# Side-chain changes in a minibinder against a ParB/Sulfiredoxin domain-containing protein

The binder covered two kinds of surface on its target, a ParB/Sulfiredoxin domain-containing protein from Bacillota: a largely aromatic and aliphatic patch near the C-terminus, and a polar stretch bearing arginines. Every structure and outcome here was computed, and none was measured.

Target sequence: MNETTQNTPDSQVVTMLDAGVLVPFQNQPFRVATDDEMDQLKESIQEYGVLSPLLARPLPNGSYEIVSGHRRKAACEALGITRLPVLVRPMTDDEAVILLVDSNIQREHILPSEKAFAYKMKMEAIKHQGKATSRQLVGKLEASDIVGQTSNESGRTVQRYIRLTCLIPSILQMVDEGRIAFNPAVEISYLTEEDQRLLKDEMDACQATPSLTQSRILKQMSQAGTLTREYLHHLLTEEKPNQRQKFFLNQEDVKKFFPPNYTPEQMHNTILLMLRNWQHKRGYNKNQPER

Starting binder, 81 residues: MTEKERKKALATLDDMVEEALELVKSAQEQGMDEEVKLDIEDFKEKYKDEPAVQELLEMGVDLNNPMQIFIGTLMLFNMYS

Predicted complex (target, then binder):
């Protein structure tokens, strides 16, 4: 029994497996999207085959759970390719979760909900392992610091992403759609589930979403048990047209980036042109938000 | 720099511009309170290994100043695009 592990330095042998024995990782949070990267992947596979093997672990029932390569399997299925190169590696449930998250967390176009559940899964796996990281777990943020290492994110940021898993599904969907920004969403996650449902109803009715400042007020009121539908309605509707709160350019912070002969109007107009160019060319990383 | 590297840099700068704009909005709505300062530290940690950060420093950007981060990253985006 103890000698069943076959992982040695020369165990990097790629095995060709039928797509039918490869199962998706159970409860993995990462969607397999049809995007430009998927189209490029399909073209590469069609021209050169699968150049990087999938990573899978054996399951007791004789199937193999994909740990890395869900997109490559999807691309192969779309192309009618049924035999896939796979590196099979035995691993514990916790090791598999950590590797799944680490292999996906830095993808472009990862949704906030995907990242939130991924971080939550990795946090739970690290804590479950009971590793000799007990000194690092004495403080309340040490596990979250470990979680964030592979994505270059602070433990605070990891905890804030995990808060998004406390949003009701309809609000979390709005976050994924870019209708609610990350920082307001974190504040909203502290509302009770009942208050989140009230907020969702009022956001729909008013066709408005709360600012960060408004979200912090809502958090305070929900925690105090004083949040009402009437207040939500007033808060979401009391502001006049969106242009009343002006974005200010502090001349002292801005002028050092311009030639000394620039007037404030010239600086302002140049910044507006740069903003317009940025809005026009946004498509390298995500869809254009309208604000 | 290859075309792939330039497109990667632009994608990173796009994220940086958007996040810096949110830092500016937060700072203007609330002032430089503890939450805004923590958000700035998170920004610096997230991008600490990016070449763009060194370029911002060479431009004279104070990385504790949301407006300077925003203007600097916006300028870099425009220069690379």
């Amino acid at each position: 029994m103890n000698e069943t592990t076959q992982n040695t330095p020369d165990s990097q042998v790629v095995t060709m497996l039928d797509a039918g024995v490869l199962v998706p990782f159970q409860n993995q949070p990462f969607r397999v999207a049809t995007d430009d990267e998927m189209d490029q992947l399909k073209e590469s596979i069609q021209e050169y085959g699968v150049l990087s093997p999938l990573l899978a672990r054996p399951l007791p029932n004789g199937s193999y759970e994909i740990v890395s390569g869900h997109r490559r399997k999807a691309a192969c299925e779309a192309l009618g390719i049924t035999r896939l190169p796979v590196l099979v590696r035995p691993m514990t449930d916790d090791e598999a979760v950590i590797l799944l998250v680490d292999s996906n967390i830095q993808r472009e176009h990862i949704l906030p909900s995907e990242k939130a559940f991924a971080y939550k899964m990795k946090m739970e796996a690290i804590k479950h392992q009971g590793k000799a990281t007990s000194r690092q777990l004495v403080g309340k943020l040490e596990a979250s610091d470990i979680v964030g290492q592979t994505s270059n994110e602070s433990g605070r940021t990891v905890q804030r992403y995990i808060r998004l898993t406390c949003l009701i599904p309809s609000i979390l969907q709005m976050v994924d759609e870019g209708r609610i920004a990350f920082n307001p969403a974190v504040e909203i996650s502290y509302l009770t589930e009942e208050d989140q449902r009230l907020l969702k109803d009022e956001m729909d009715a008013c066709q408005a979403t709360p600012s960060l400042t408004q979200s912090r007020i809502l958090k305070q009121m929900s925690q105090a048990g004083t949040l009402t539908r009437e207040y939500l309605h007033h808060l979401l509707t009391e502001e006049k047209p969106n242009q009343r709160q002006k974005f200010f350019l502090n001349q002292e912070d801005v002028k050092k980036f311009f030639p000394p002969n620039y007037t404030p109007e010239q600086m302002h107009n140049t910044i507006l042109l740069m903003l317009r160019n940025w809005q026009h060319k946004r498509g390298y990383n995500k869809n254009q938000p309208e604000r | 720099m290859t075309e792939k590297e330039r497109k990667k840099a632009l994608a990173t700068l796009d994220d940086m511009v958007e996040e810096a704009l949110e830092l500016v909005k937060s700072a203007q709505e609330q002032g430089m309170d503890e939450e805004v300062k923590l958000d700035i530290e998170d920004f610096k940690e997230k991008y600490k290994d990016e070449p763009a950060v060194q370029e911002l420093l060479e431009m004279g950007v104070d990385l504790n100043n949301p407006m300077q981060i925003f203007i600097g990253t916006l300028m870099l985006f425009n220069m690379y695009s």

Each variant was made from the running best, initially the starting binder, and compared with it.

## Helix 1 and its partners across the interface

The predicted binding call for E18->D, Q30->E and N65->A was essentially no change. Binder D18 kept the salt bridge to target R282 but lost the one to K286, and A65 gave up a hydrogen bond to target D253. Binder E30 turned a hydrogen bond with target R216 into a salt bridge and also bonded to T213. Gains and losses may have cancelled, and the changes were not kept.

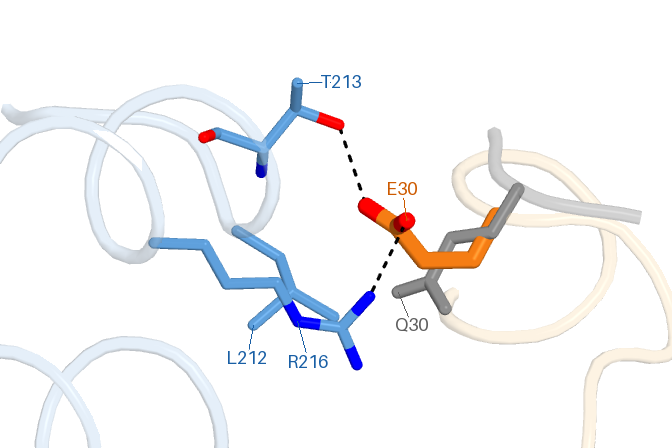
Q30->E beside target L212, T213 and R216, with the old side chain gray, the new one orange and target residues blue. The close-ups each come from a single predicted structure, whose polar contacts are dashed; the description keeps to bonds found in a majority of the models.

In the computational screen, D14->Q, S26->I and Q28->E were predicted to weaken binding greatly. Binder D14 had hydrogen-bonded to target W278 and paired with R282, S26 had grazed target N183 and L212, and Q28 had bonded to the backbone of target F248. The variant could not be placed reliably, so its contacts were unknown and no single change could be blamed.

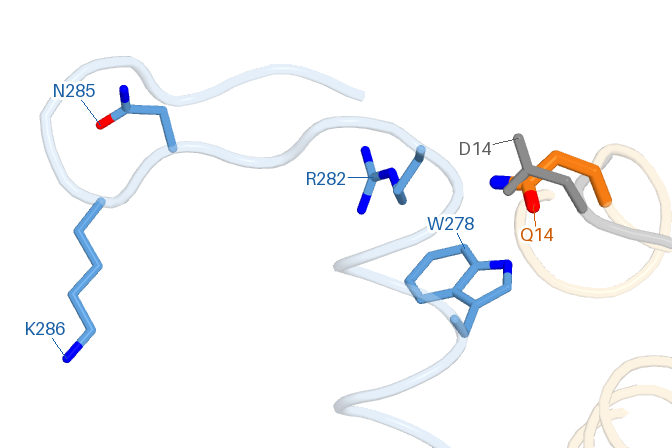
D14->Q with target W278, R282, N285 and K286.

By the model's reckoning, the variant with Q28->Y, D42->G and N78->T was a far weaker binder than the running best. Binder Y28 lost the bond to target F248, and T78 rested on target M274 without asparagine's hydrogen bonds to M274 and N277. Glycine removed the carboxylate that had engaged target S154, R156 and T157. The pose also shifted, and any of these losses could have contributed.

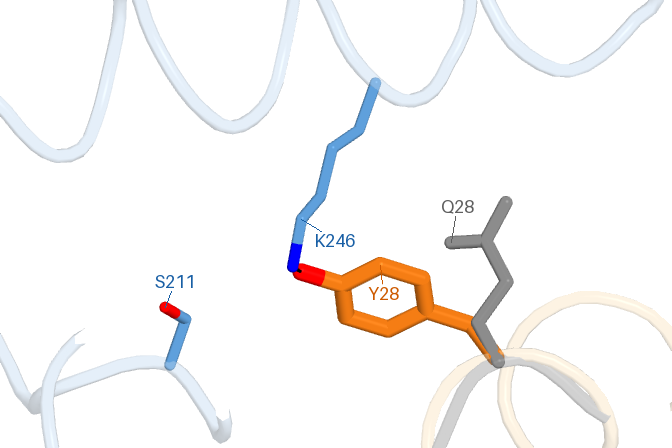
Q28->Y near target S211 and K246, with the old binder laid onto the new pose.

## Helix 4 and the hydrophobic patch

The computed summary for K48->E, V61->R and I71->S was a large setback. Binder K48 had scarcely reached the target, but V61 and I71 had both lain against target F257, with I71 also meeting I271. No dependable pose emerged. Putting charged and polar groups against this nonpolar surface was a plausible cause.

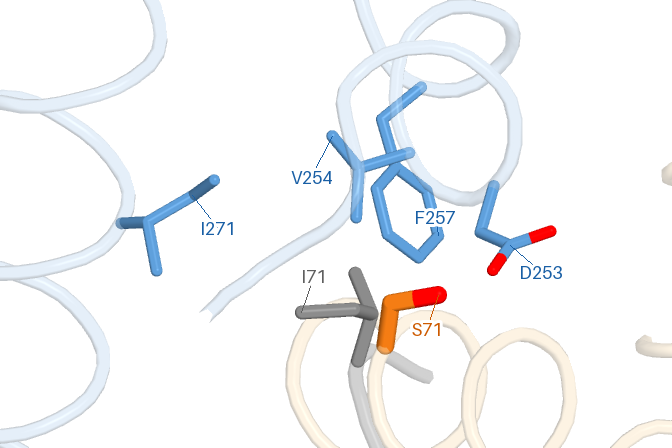
I71->S with target D253, V254, F257 and I271.

Once D14->S, E45->D and L74->K were introduced, the modelled interaction weakened sharply. Binder L74 had nestled among target M274, L275 and W278, where a lysine's charge would probably be costly to bury. Serine also removed the charge that had paired with target R282, whereas binder E45 had been peripheral. The variant's placement was too uncertain to show new contacts.

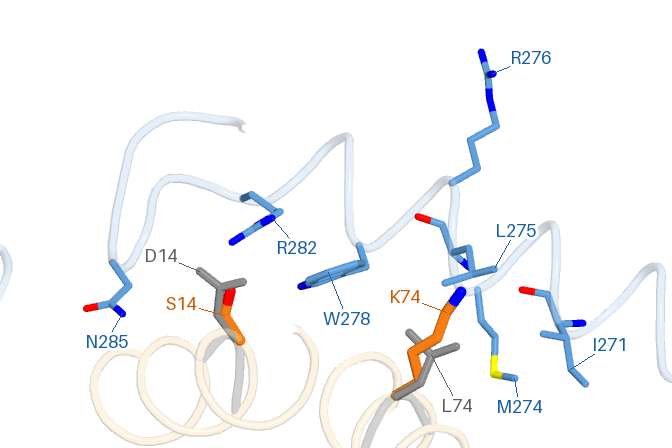
D14->S and L74->K near target M274, L275, W278 and R282, with the variant laid onto the earlier design's pose.

## Around target N183, L212 and K256

In the Q30->A variant, predicted binding was about preserved. Alanine gave up the hydrogen bond to target R216, while binder S26 gained one to target N183 and binder E29 to the backbone of target L212. These neighbours may have compensated. The running best stayed as it was.

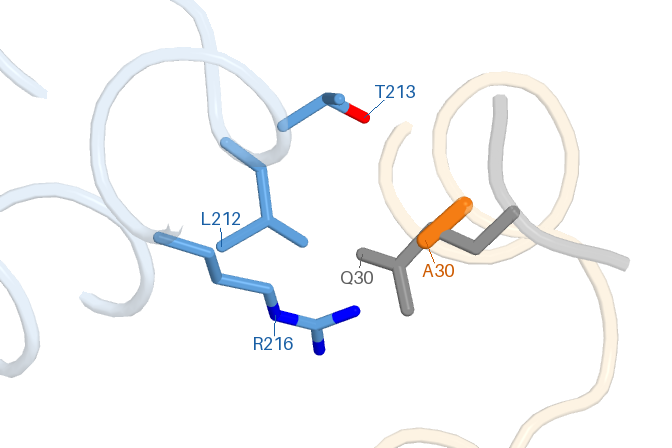
Q30->A beside target L212, T213 and R216.

The predicted binding call for S26->D, G60->D and V61->A was a gain. Where serine had made only glancing contact, binder D26 hydrogen-bonded to target N183 and leaned on L212. Binder D60 kept its backbone bond to target K256 and added a salt bridge, while A61 still touched target F257. Both carboxylates seemed well matched to their partners, although neither was tested alone. All three changes entered the running best.

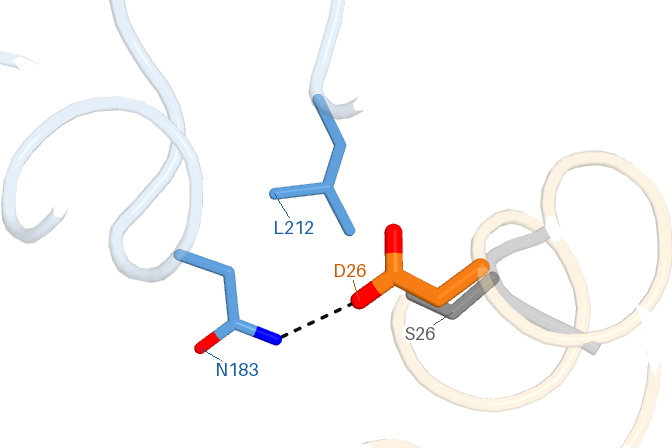
S26->D with target N183 and L212.

## The face around target W278

The screen predicted that L21->F, L74->V and F77->V would weaken binding. All three original binder residues had pressed against target W278. Afterwards F21 retained only target F247, V74 retained M274 and L275, and V77 merely brushed the tryptophan. Uncovering its broad ring probably explained the loss, and the changes were dropped.

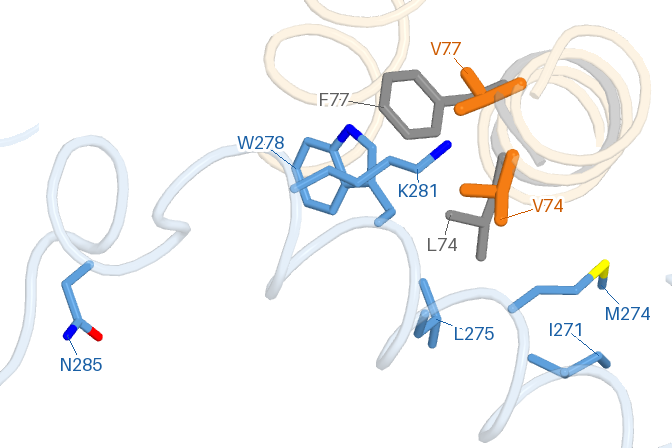
L74->V and F77->V near target M274, L275, W278 and K281.

The model rated the variant with D14->M, D26->Q and M75->Q a much weaker binder than the running best. Binder M14 lay along target K281, R282 and N285 but could form no salt bridge, and Q26 lost the bond to target N183. Binder Q75 bonded to the backbone of target F257 in place of methionine's packing against F257 and F258. The new contacts apparently did not repay the old, though the individual costs were unresolved.

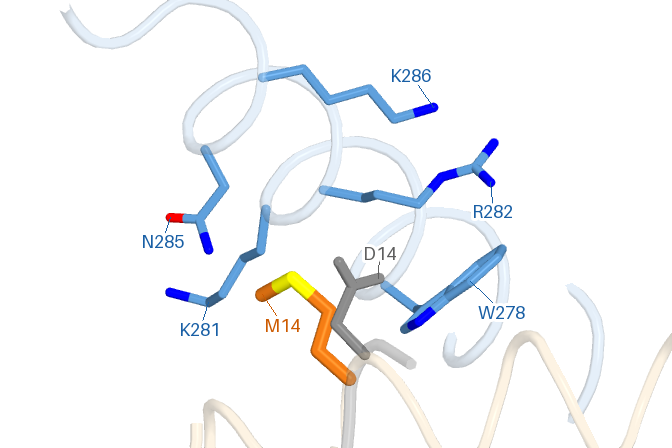
D14->M with target W278, K281, R282, N285 and K286.

## Helix 2 and the polar stretch

For D42->L, the prediction came to a large setback. The aspartate had hydrogen-bonded to target S154 and T157 and formed a salt bridge with R156, whereas leucine made no lasting contact. Binder D26 and E29 lost hydrogen bonds too. Like the earlier glycine, leucine could satisfy neither hydroxyls nor arginine, suggesting that this site called for a polar acceptor.

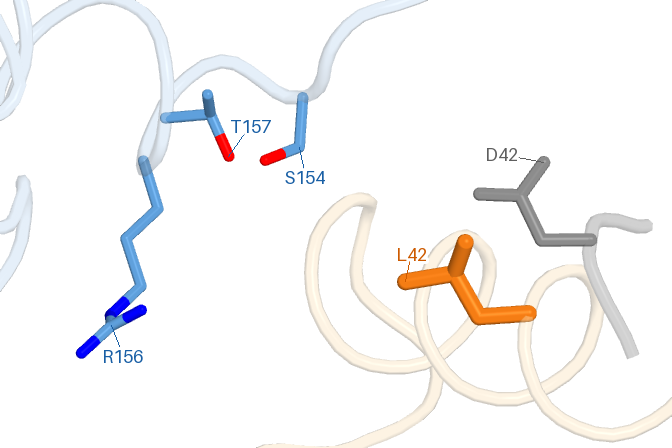
D42->L with target S154, R156 and T157.

With K46->R introduced, the computed interaction weakened. Lysine had paired with target E153, despite sitting near the like charge of target K115. Arginine lay against target F182 instead, and binder D26 lost its hold on target N183 and L212. Keeping the charge evidently did not guarantee keeping the partner.

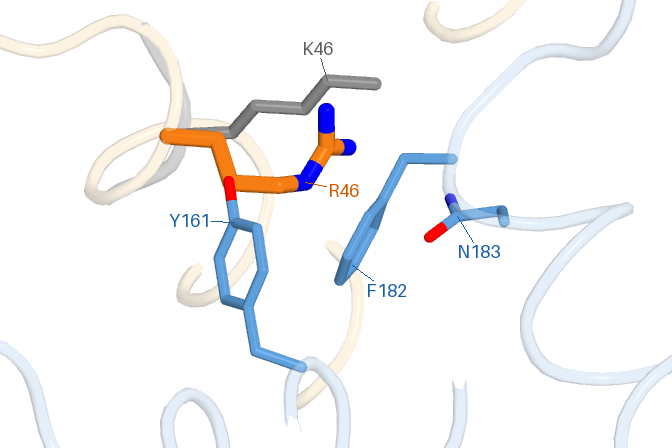
K46->R near target Y161, F182 and N183, with the old binder laid onto the new pose.

## Along helix 1 and into helix 2

In the Q28->E variant, predicted binding was greatly diminished. Binder E28 touched target F247 but lost the hydrogen bond to the F248 backbone. Glutamine's amide can donate to a backbone carbonyl and a carboxylate cannot, which was the likely reason. The same change may have contributed to the earlier loss alongside D14->Q and S26->I.

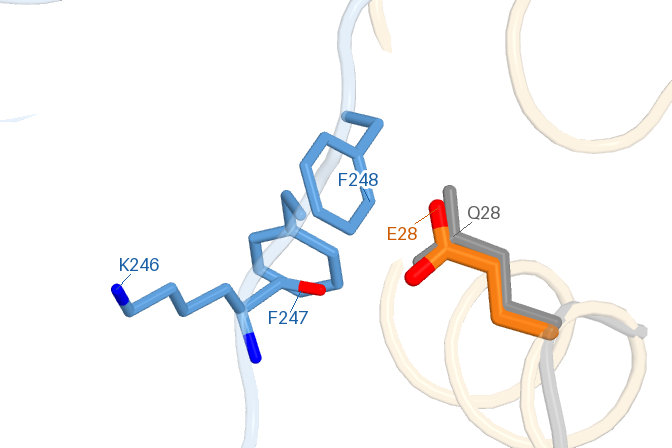
Q28->E with target K246, F247 and F248.

The computed binding call for A11->R, E18->K and L74->I was roughly no change. Binder R11 formed a salt bridge with target E108, which alanine had hardly reached, while K18 traded its bridge to target R282 for a like-charge encounter. These effects may have offset each other. Binder I74 kept leucine's contacts with target M274, L275 and W278. The changes were not carried forward.

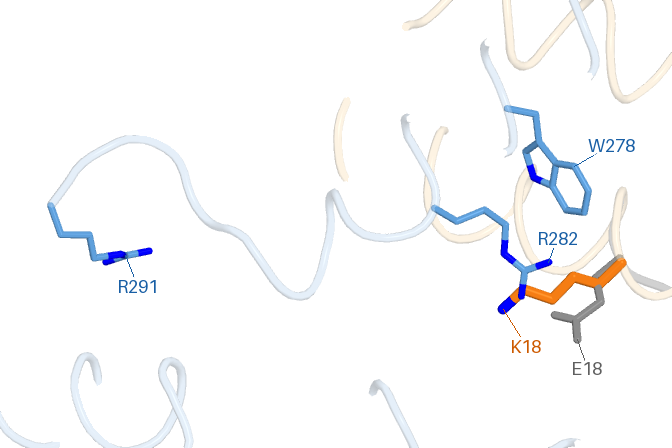
E18->K with target W278, R282 and R291.

In the screen, Q30->A, now on the binder carrying D26, D60 and A61, was predicted to strengthen binding. Glutamine had touched target L212 and hydrogen-bonded to T213 and R216, all of which alanine only skimmed. Binder E29 gained packing against target L212, and binder Q68 a bond to the backbone of target D253. The smaller side chain may have let its neighbours settle, but the contacts did not clearly explain why the same change had been neutral before. This variant became the running best.

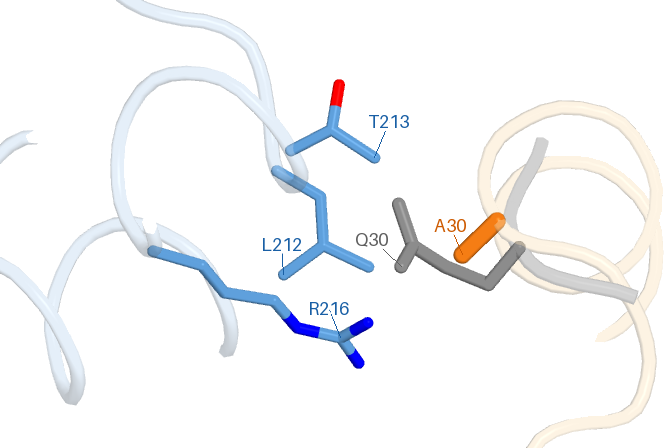
Q30->A with target L212, T213 and R216.

By the model's reckoning, the L38->I variant was a weaker binder than the running best. Both isomers rested on target R156, but binder D42 lost its bond to target T157, and binder I71 its contact with target V254. Isoleucine's branching near the backbone may have disturbed helix 2, although the local contact offered no explanation. Leucine was retained.

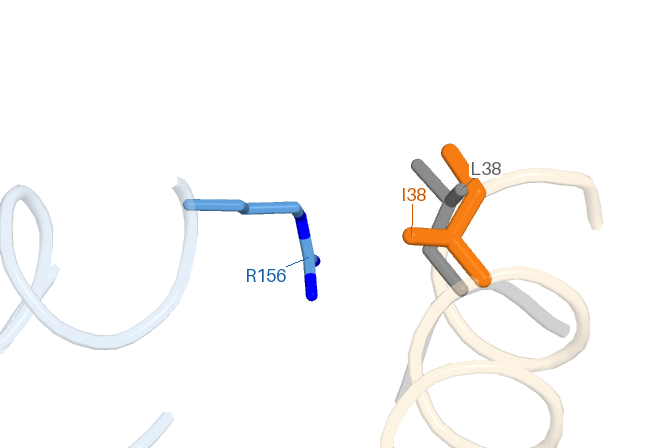
L38->I beside target R156.

## The whole interface

The best design carried S26->D, Q30->A, G60->D and V61->A. It was predicted to bind far better than the start, with a confidently modelled interface.

Final binder: MTEKERKKALATLDDMVEEALELVKDAQEAGMDEEVKLDIEDFKEKYKDEPAVQELLEMDADLNNPMQIFIGTLMLFNMYS

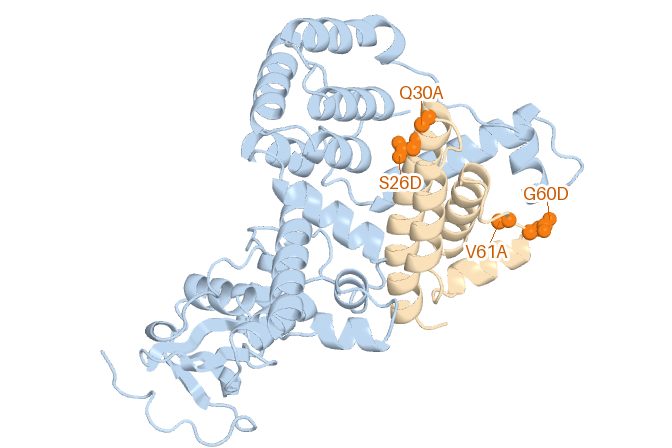
The final complex, with the target pale blue, the binder pale orange and side chains that differ from the start as orange spheres.

The predictions favored nonpolar side chains at binder L21, I71, L74, M75 and F77, covering the target patch around F247, F257, M274 and W278. Variants that shrank these residues or made them polar fared worse, though always with several changes at once.

Single changes gave the clearest support to a hydrogen-bonding amide at binder Q28, a carboxylate at D42, lysine over arginine at 46 and leucine over isoleucine at 38. The predictions also favored binder D26 and D60, facing target N183 and K256, as a set with A61, and in that setting a small residue at 30. Binder D14 seemed worth keeping opposite target R282, although it was never changed alone. The changes to avoid were charge in the hydrophobic patch, reduced cover over target W278, and look-alike substitutions that gave up the bond to the target F248 backbone or the pairing with target E153.